The surface this antibody Fv covers is a patch of short helices and connecting loops on a LacI family DNA-binding transcriptional regulator from Desulfobulbales. It mixes small hydrophobic side chains with hydroxyls, charges and exposed backbone.

The target sequence is: MSDFWLEILRRQAEANGRSTVARELGVSASTISLVLADKYPAATDSIEARVMAIYGRDGLIHCPELGEVTPATCVACWERAHKIGVRCGNPATIRLHKACMKCDLRK

The starting binder is: VH: QVQLVQSGAEVKKTGSSVKVSCKASGYNFSYSDIHWVRQAPGQALEWMGHFIVFNDSIKYNDKFKGRVTLTVDRSMSTAYMELSSLRSEDTAMYYCKTFVDEDEYWGQGTMVTVSS VL: DIVMTQSPDSLAVSLGERATINCKSSQSLISSRSGGSRLTWYQQKPGQPPKLLIYWASTRASGVPDRFSGSGSGTDFTLTISSLQAEDVAVYYCQNYYSSPGTFGQGTKVEIK

The predicted pose of the binder on its target:
């Protein structure tokens, strides 16, 4: 999911307020709103890099079960856990799916 | 106030290199996405590449075949574009530009003239 | 590479009349998130850097007069100057920014008839 950084940004803005997130990212609060609405007038690459560095471990997600993984891997695991559940599979798969069901990054 | 100030005009021979500077002020340079665009006399604008200062991420226009090198000096808040193996068709006005919040800012341009 | 093609290459318009510039991209510029189009229009006067006029195909940048409007979506776009003023004599460029950044059209020179 190429927009995982936007989900991180949205969660931070909801939890801490746009003004706080804007200060931490070095942008205006209106820029946060425009980015989240997909109305920012320029490429968002620099803002994405800052979101991932400040809130997302430099573009990798720290999974307690898998270690450092890409956002795409994280989303795939989360989707599998919600589709298959926590009662099927070997012990390692069950632990992973239980962790994904509790994970704050995706919910 | 946000400002991008570029180095002065250059006259160069074919086969040599040119390095254009772009000094930024009025905002946090570490958050810059600095783009380089050129325009030959009477021709369209041509994107050369960009440098994301926060994480040193660089992308080049493949049409320059590795002749463009983008660097920055964070202590001087300055971006650089170097074009090597100059040809006469590299004669152009070279611009840097960036976005700060919702507004776009351009440098004043640097004329590079390449002669044999 | 996305090819941006403008038409016409030049046009002459009487003061106070409508000028219309077309831009076509070789592939769709639609954002999958919002359905908007990642297209920018620039104005460039001699000896000056380009000036941002329109982004997201139809949104005027700060300080741009109401007589400038952008329309279109996907691959076909139009810049309209509803009542040409003397200061509007310039070359106009479209640019895609579907990926960061895209390519420019070849430009359209607007002159007073």
């Amino acid at each position: 999911m190429s927009d995982f950084w936007l989900e991180i940004l949205r969660r931070q803005a909801e939890a801490n307020g746009r003004s706080t997130v804007a200060r931490e990212l070095g942008v205006s609060a209106s820029t946060i709103s425009l980015v989240l609405a997909d109305k920012y007038p320029a490429a968002t690459d620099s803002i994405e890099a800052r979101v991932m560095a400040i809130y997302g471990r430099d573009g990798l997600i720290h999974c307690p079960e898998l270690g450092e993984v890409t956002p795409a891997t994280c989303v795939a695991c989360w989707e599998r856990a919600h589709k298959i559940g926590v009662r099927c599979g070997n012990p390692a798969t069950i632990r992973l799916h239980k962790a994904c069901m509790k994970c704050d990054l995706r919910k | 106030q946000v400002q991008l100030v570029q180095s002065g005009a250059e006259v160069k021979k074919t086969g040599s290199s040119v390095k254009v500077s772009c000094k930024a002020s009025g905002y946090n340079f570490s958050y810059s996405d600095i783009h380089w665009v050129r325009q030959a006399p009477g021709q369209a604008l041509e994107w050369m590449g960009h440098f994301i200062v926060f994480n040193d991420s660089i992308k080049y226009n493949d049409k320059f075949k590795g002749r463009v090198t983008l660097t920055v000096d964070r202590s001087m808040s300055t971006a650089y574009m170097e074009l090597s193996s100059l040809r006469s068709e590299d004669t152009a006005m070279y611009y840097c530009k960036t976005f700060v919040d919702e507004d776009e800012y351009w440098g004043q341009g640097t004329m590079v003239t390449v002669s044999s | 590479d996305i090819v941006m093609t403008q038409s016409p290459d030049s046009l002459a318009v009487s003061l106070g009349e409508r000028a219309t510039i077309n831009c076509k991209s070789s592939q769709s510029l639609i954002s999958s998130r919002s359905g908007g189009s990642r297209l920018t229009w620039y104005q460039q006067k001699p000896g000056q850097p380009p000036k941002l006029l329109i982004y997201w195909a139809s949104t005027r940048a700060s300080g741009v007069p109401d007589r400038f409007s952008g329309s279109g979506s996907g691959t076909d776009f139009t810049l309209t100057i509803s009542s040409l003023q003397a200061e509007d004599v310039a070359v106009y460029y479209c640019q895609n920014y579907y990926s960061s950044p895209g390519t420019f059209g070849q430009g359209t020179k607007v002159e007073i008839k």

All structures and binding effects here are computed, and none is measured. Numbering runs sequentially along each chain. Binder residues are marked heavy or light, and all others belong to the target. Each round makes swaps in the template, the best design so far.

## Round 1

Heavy Tyr31 rests on target Leu25, Gly26 and Arg50, and heavy Phe54 on Ala49, Arg50 and Ala53. Does predicted binding rise after swapping heavy Tyr31 to Asn and heavy Phe54 to Tyr?

No, it falls sharply, and no reliable pose emerges. Asn may cover too little surface, or the added hydroxyl may suit the alanines poorly.

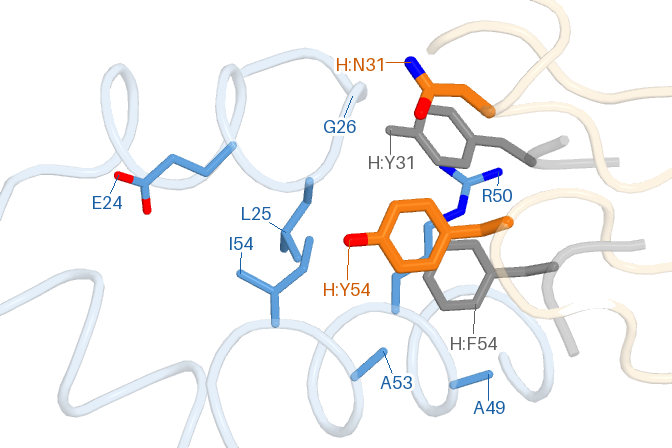
Heavy Tyr31 to Asn and heavy Phe54 to Tyr, old side chains gray and new orange, with target Leu25, Arg50 and Ala53 in blue. Each close-up shows one of several predicted models, with close polar atoms joined by dashes; the text follows the consensus of the predictions, so the two can differ.

## Round 2

Heavy Phe99 lies against target Pro41 and Ala42, while light Ser31 hydrogen-bonds to Asp38. Could you tell me whether heavy Phe99 to Leu with light Ser31 to His improves affinity?

No, predicted affinity drops steeply, leaving the placement uncertain. Losing the ring against proline or crowding Asp38 could be responsible.

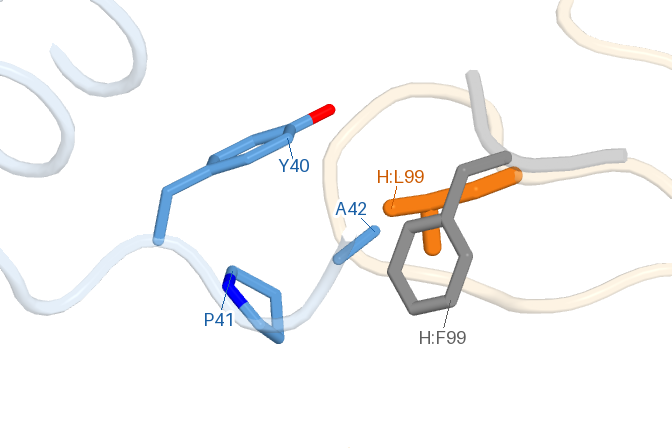
Heavy Phe99 to Leu, overlaid on the template pose near target Pro41 and Ala42.

## Round 3

Light Tyr55, in the framework, leans on target Pro41, which light Tyr97 only grazes. Would you expect light Tyr55 to Arg with light Tyr97 to Val to push affinity up or down?

Far down, the prediction says, with no convincing complex. A charged side chain may be a poor partner for proline's nonpolar ring.

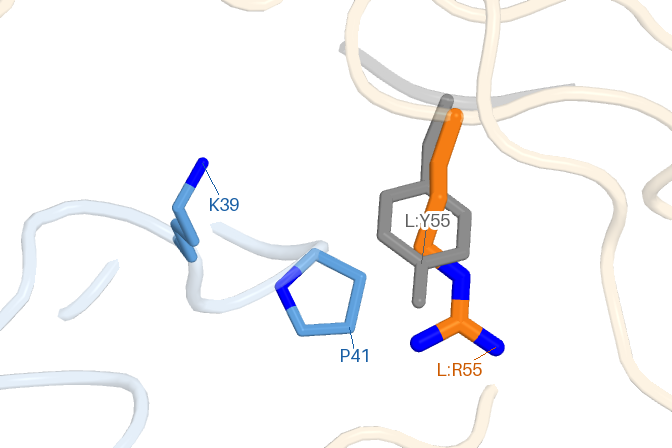
Light Tyr55 to Arg, overlaid on the template pose near target Lys39 and Pro41.

## Round 4

Heavy Glu102 hydrogen-bonds to target Ser28, Ser30 and Thr31, and light Ser100 brushes Ala43 and Asp45. Does binding rise after heavy Glu102 to Asp and light Ser100 to Glu?

No, modelled binding falls heavily, and the pose is unresolved. The shorter acid may miss the hydroxyls, while the added one may repel Asp45.

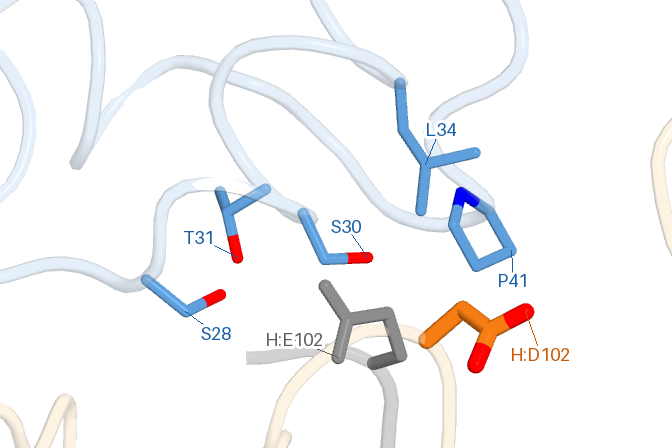
Heavy Glu102 to Asp beside target Ser28, Ser30 and Thr31.

## Round 5

Light Arg33 forms a salt bridge with target Asp38 and bonds to the Leu36 backbone, while light Tyr55 meets Pro41. Can you tell whether light Arg33 to Asn with light Tyr55 to Asp improves affinity?

No, computed affinity drops greatly, without a dependable pose. Both swaps make the binder more negative, probably unhelpful near Asp38.

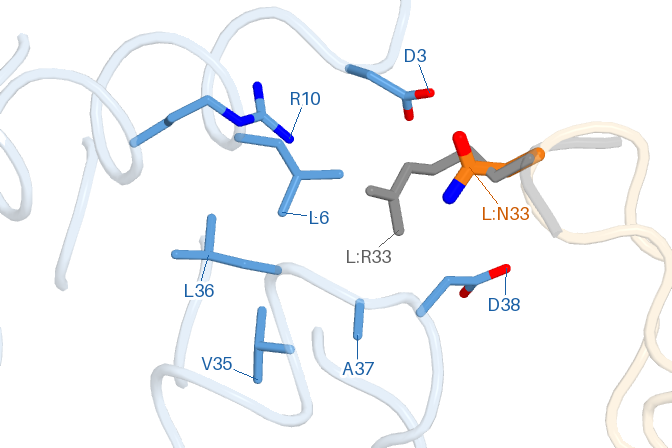
Light Arg33 to Asn, overlaid on the template pose near target Leu36 and Asp38.

## Round 6

Light Tyr55 covers target Pro41, with light Tyr97 at its edge. Which way do light Tyr55 to Leu and light Tyr97 to Asp push predicted affinity?

Down. Leu still meets Pro41, and Asp skims it. Light Arg38 gains a bond to the Tyr40 backbone, but light Trp56 loses one, light Ser34 loses its backbone bond to Asp38, and heavy Tyr31 leaves Leu25. These scattered losses may explain the decline.

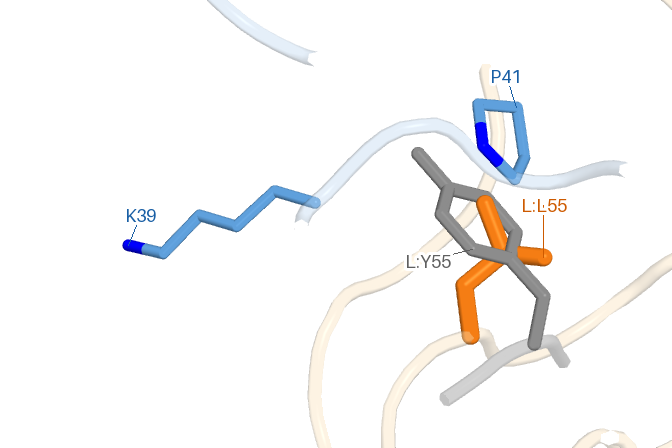
Light Tyr55 to Leu beside target Lys39 and Pro41.

## Round 7

Heavy Tyr31 lies against target Arg50, and light Arg33 pairs with Asp38. Does binding rise after heavy Tyr31 to Arg and light Arg33 to Asp?

No, predicted binding falls sharply, with no trustworthy placement. Each swap puts like charges together, so repulsion is plausible.

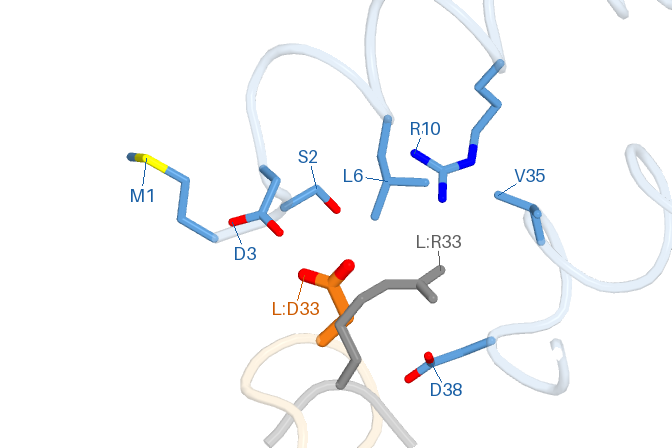
Light Arg33 to Asp with target Leu6, Arg10 and Asp38.

## Round 8

Heavy Phe54 covers target Ala49, Arg50 and Ala53, and light Ser34 bonds to Asp38 through both backbone and hydroxyl. Would you say heavy Phe54 to Arg with light Ser34 to Arg improves affinity?

No, modelled affinity drops a long way, and the pose is doubtful. One arginine may repel Arg50, and the other may crowd Asp38 despite its complementary charge.

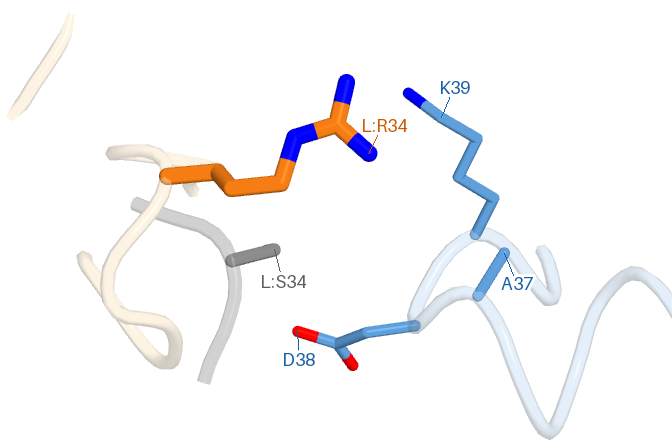
Light Ser34 to Arg, overlaid on the template pose near target Asp38.

## Round 9

Heavy Ile58 has no lasting target contact, while heavy Phe99 sits on Pro41 and Ala42. Do heavy Ile58 to Thr and heavy Phe99 to Trp push predicted affinity up or down?

Up, and both swaps enter the template. Trp keeps the same partners, Thr makes no steady contact, and light Arg33 no longer sits near the like-charged target Arg10. A broader ring may fit better, but neither swap is tested alone.

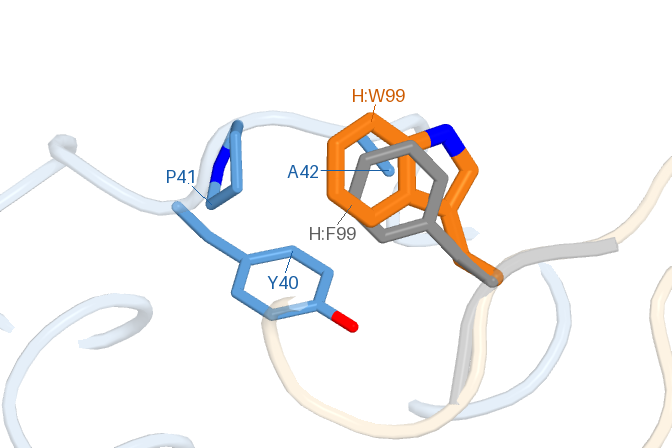
Heavy Phe99 to Trp beside target Pro41 and Ala42.

## Round 10

Heavy Phe54 rests on target Ala49, Arg50 and Ala53, and light Tyr97 now meets Pro41 and Ala42. Does binding rise after heavy Phe54 to Gln and light Tyr97 to Phe?

No, computed binding falls steeply. Both replacements keep the same partners, so the contacts do not explain the loss.

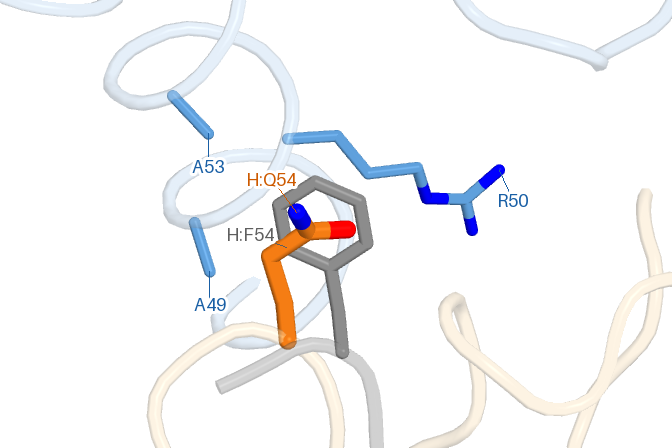
Heavy Phe54 to Gln beside target Ala49, Arg50 and Ala53.

## Round 11

Heavy Asp33 sits near the like-charged target Asp45, and light Ser34 bonds to Asp38. Could you judge whether heavy Asp33 to Asn with light Ser34 to Asp improves affinity?

No, predicted affinity drops heavily, with no settled pose. New repulsion at Asp38 may outweigh any relief at Asp45.

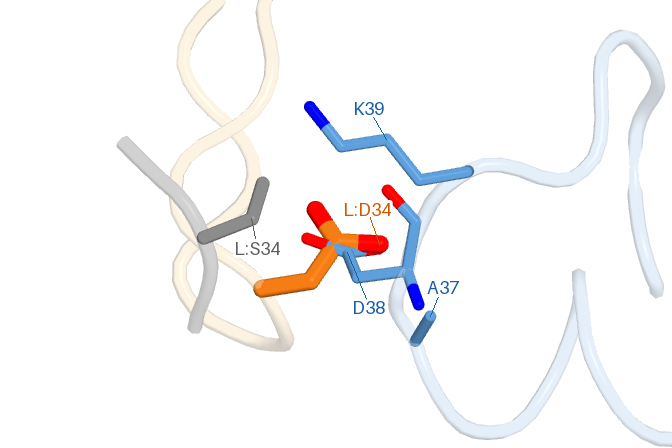
Light Ser34 to Asp, overlaid on the template pose near target Asp38.

## Round 12

Neither heavy Asp103 nor light Gly102, each in its chain's third binding loop, steadily touches the target. Which way would you expect heavy Asp103 to Ile and light Gly102 to Tyr to move affinity?

Up, as modelled, and the template takes both. The new Tyr only brushes target Ala43 and Asp45. Heavy Asp101 gains a hydrogen bond to Ser28, and light Arg38 trades its salt bridge with target Asp38 for bonds to the Pro41 and Ala42 backbone. The benefit may therefore be indirect, through repositioned neighbours.

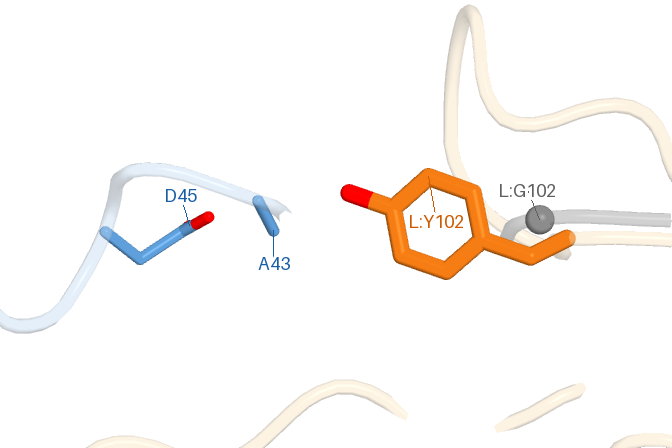
Light Gly102 to Tyr beside target Ala43 and Asp45.

## Round 13

Heavy Trp99 covers target Pro41 and Ala42, and light Tyr97 now lies on Ala42 and Ala43. Does binding rise after heavy Trp99 to Phe and light Tyr97 to Ser?

No, predicted binding stays about flat, and the template stands. Phe keeps both partners, Ser loses contact, and heavy Glu102 gains a bond to Ser28. Either ring seems workable at heavy 99.

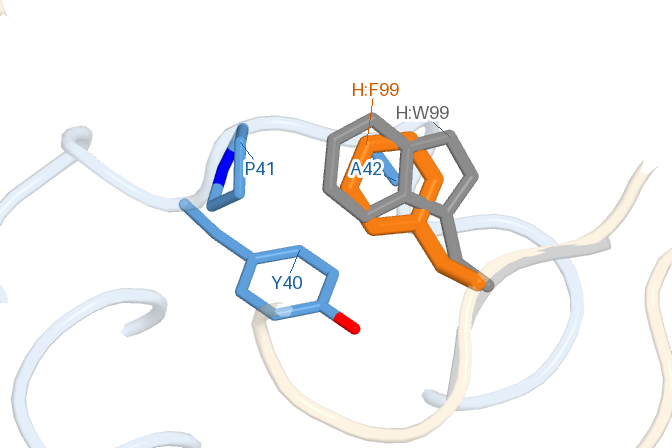
Heavy Trp99 to Phe beside target Pro41 and Ala42.

## Round 14

Heavy Asp101 hydrogen-bonds to target Ser28 and Thr31, and light Tyr55 touches Pro41. Can you say whether heavy Asp101 to Leu with light Tyr55 to Phe improves affinity?

No, computed affinity drops sharply, despite new contacts from heavy Asn55 to Ala49 and heavy Glu102 to Ser28. Phe retains Pro41, and Leu keeps contact with Val27 and a backbone bond to Tyr40. The acid's lost hydrogen bonds are the likeliest cost.

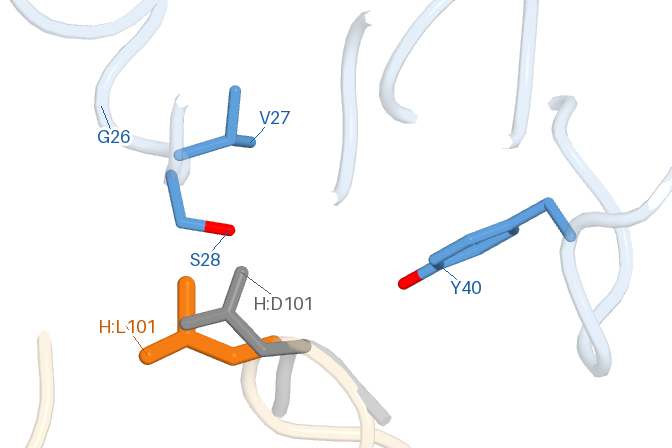
Heavy Asp101 to Leu near target Val27 and Ser28, with the template overlaid on the new pose.

## Round 15

Heavy Phe54 lies along target Ala49, Arg50 and Ala53, and light Tyr55 against Pro41. Do heavy Phe54 to Arg and light Tyr55 to Asp push predicted affinity up or down?

Far down, with no credible pose. Burying charges against these largely nonpolar surfaces is probably costly.

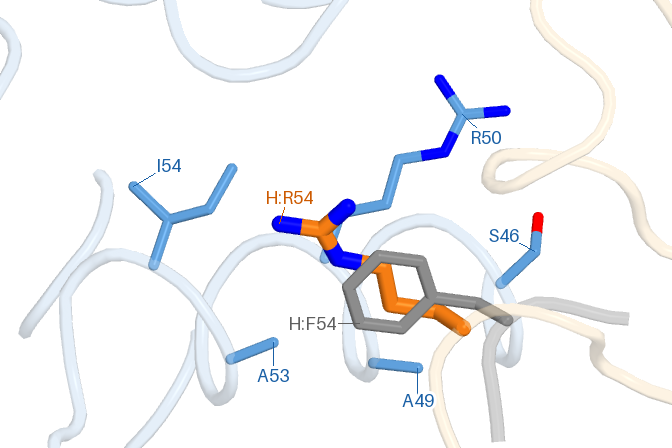
Heavy Phe54 to Arg with target Ala49, Arg50 and Ala53.

## Round 16

Light Tyr55 meets target Pro41, and light Tyr97 meets Ala42 and Ala43. Does binding rise after light Tyr55 to Pro and light Tyr97 to Thr?

No, modelled binding stays roughly level, so the template is kept. Pro still touches Pro41, Thr loses contact, and light Arg38 gives up its bond to the Pro41 backbone. Neither tyrosine appears essential here.

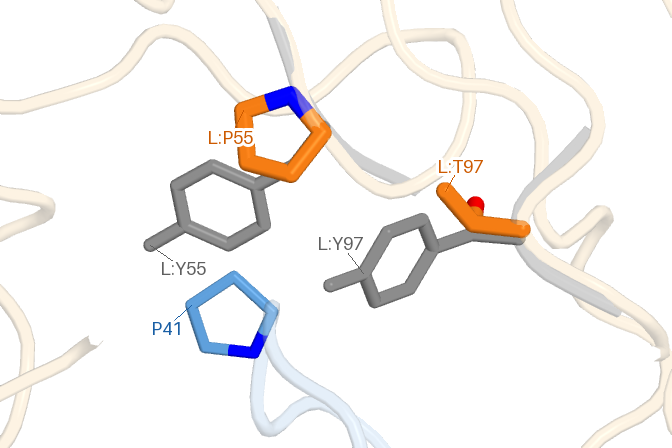
Light Tyr55 to Pro and light Tyr97 to Thr near target Pro41, with the template overlaid on the new pose.

## Round 17

Light Arg33 engages target Leu6, Leu36 and Asp38, while light Tyr102 skims Ala43 and Asp45. Could you tell me whether light Arg33 to Tyr with light Tyr102 to Thr improves affinity?

No, predicted affinity drops greatly, and the placement is unclear. Tyr cannot replace the salt bridge, and Thr may undo part of the earlier gain.

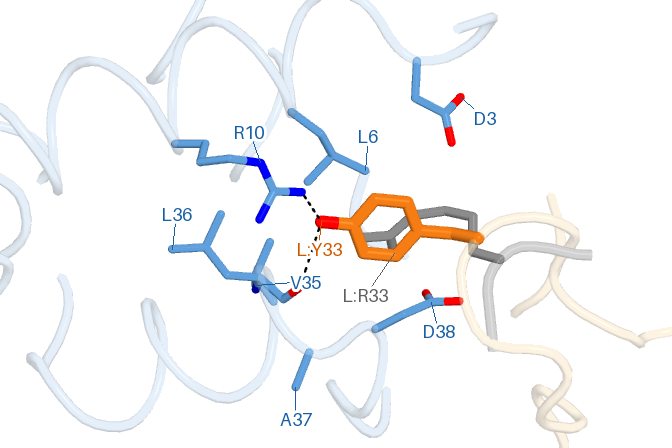
Light Arg33 to Tyr with target Leu6, Leu36 and Asp38.

## Round 18

Heavy Ser32 grazes target Ser46, and heavy His50 just reaches Asp45. In your view, do heavy Ser32 to Glu and heavy His50 to Phe push affinity up or down?

Down by a wide predicted margin, without a reliable pose. Such light contacts explain little, though added bulk might distort the binder's loops.

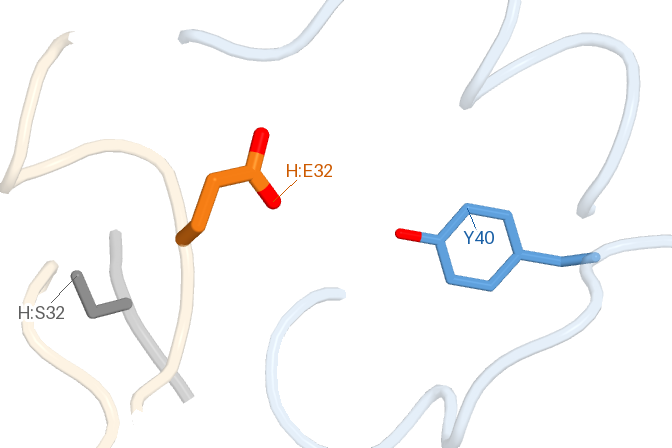
Heavy Ser32 to Glu with target Tyr40.

## What the target wants

The best design comes from round 12 and carries heavy Ile58 to Thr, heavy Phe99 to Trp, heavy Asp103 to Ile and light Gly102 to Tyr. It is predicted to bind far better than the start, with moderate confidence in its interface.

Its sequence is: VH: QVQLVQSGAEVKKTGSSVKVSCKASGYNFSYSDIHWVRQAPGQALEWMGHFIVFNDSTKYNDKFKGRVTLTVDRSMSTAYMELSSLRSEDTAMYYCKTWVDEIEYWGQGTMVTVSS VL: DIVMTQSPDSLAVSLGERATINCKSSQSLISSRSGGSRLTWYQQKPGQPPKLLIYWASTRASGVPDRFSGSGSGTDFTLTISSLQAEDVAVYYCQNYYSSPYTFGQGTKVEIK

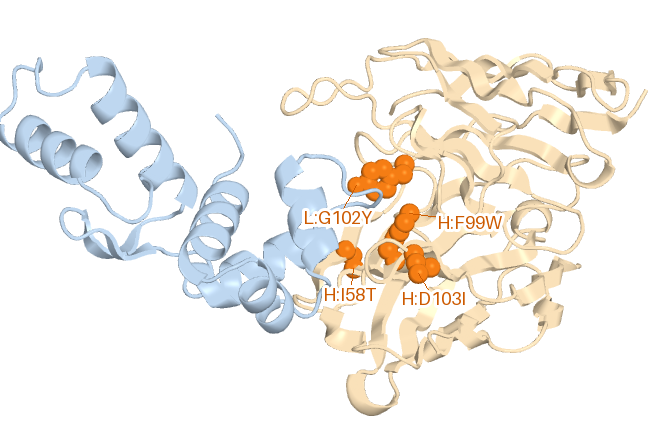
The final complex, with the target pale blue, the binder pale orange and the changed side chains as orange spheres.

The predictions favor aromatic rings at heavy 31 and 54 around target Arg50, and Trp or Phe at heavy 99 over Pro41 and Ala42. They favor heavy Asp101 and heavy Glu102 as acceptors for the hydroxyls of Ser28, Ser30 and Thr31. Target Asp38 suits light Arg33 flanked by small donors, light Ser31 and light Ser34, while light Arg38 and light Trp56 bond to the adjoining target backbone. Target Asp45 pairs with heavy Lys59.

Light 97 can shrink to Ser or Thr, and light 55 to Pro, in the combinations tried. Because every swap comes paired, individual preferences remain inferences. On that footing, the predictions favor keeping acids away from target Asp38, keeping charges off heavy 54 and light 55, and leaving the acids at heavy 101 and 102 neither shortened nor removed.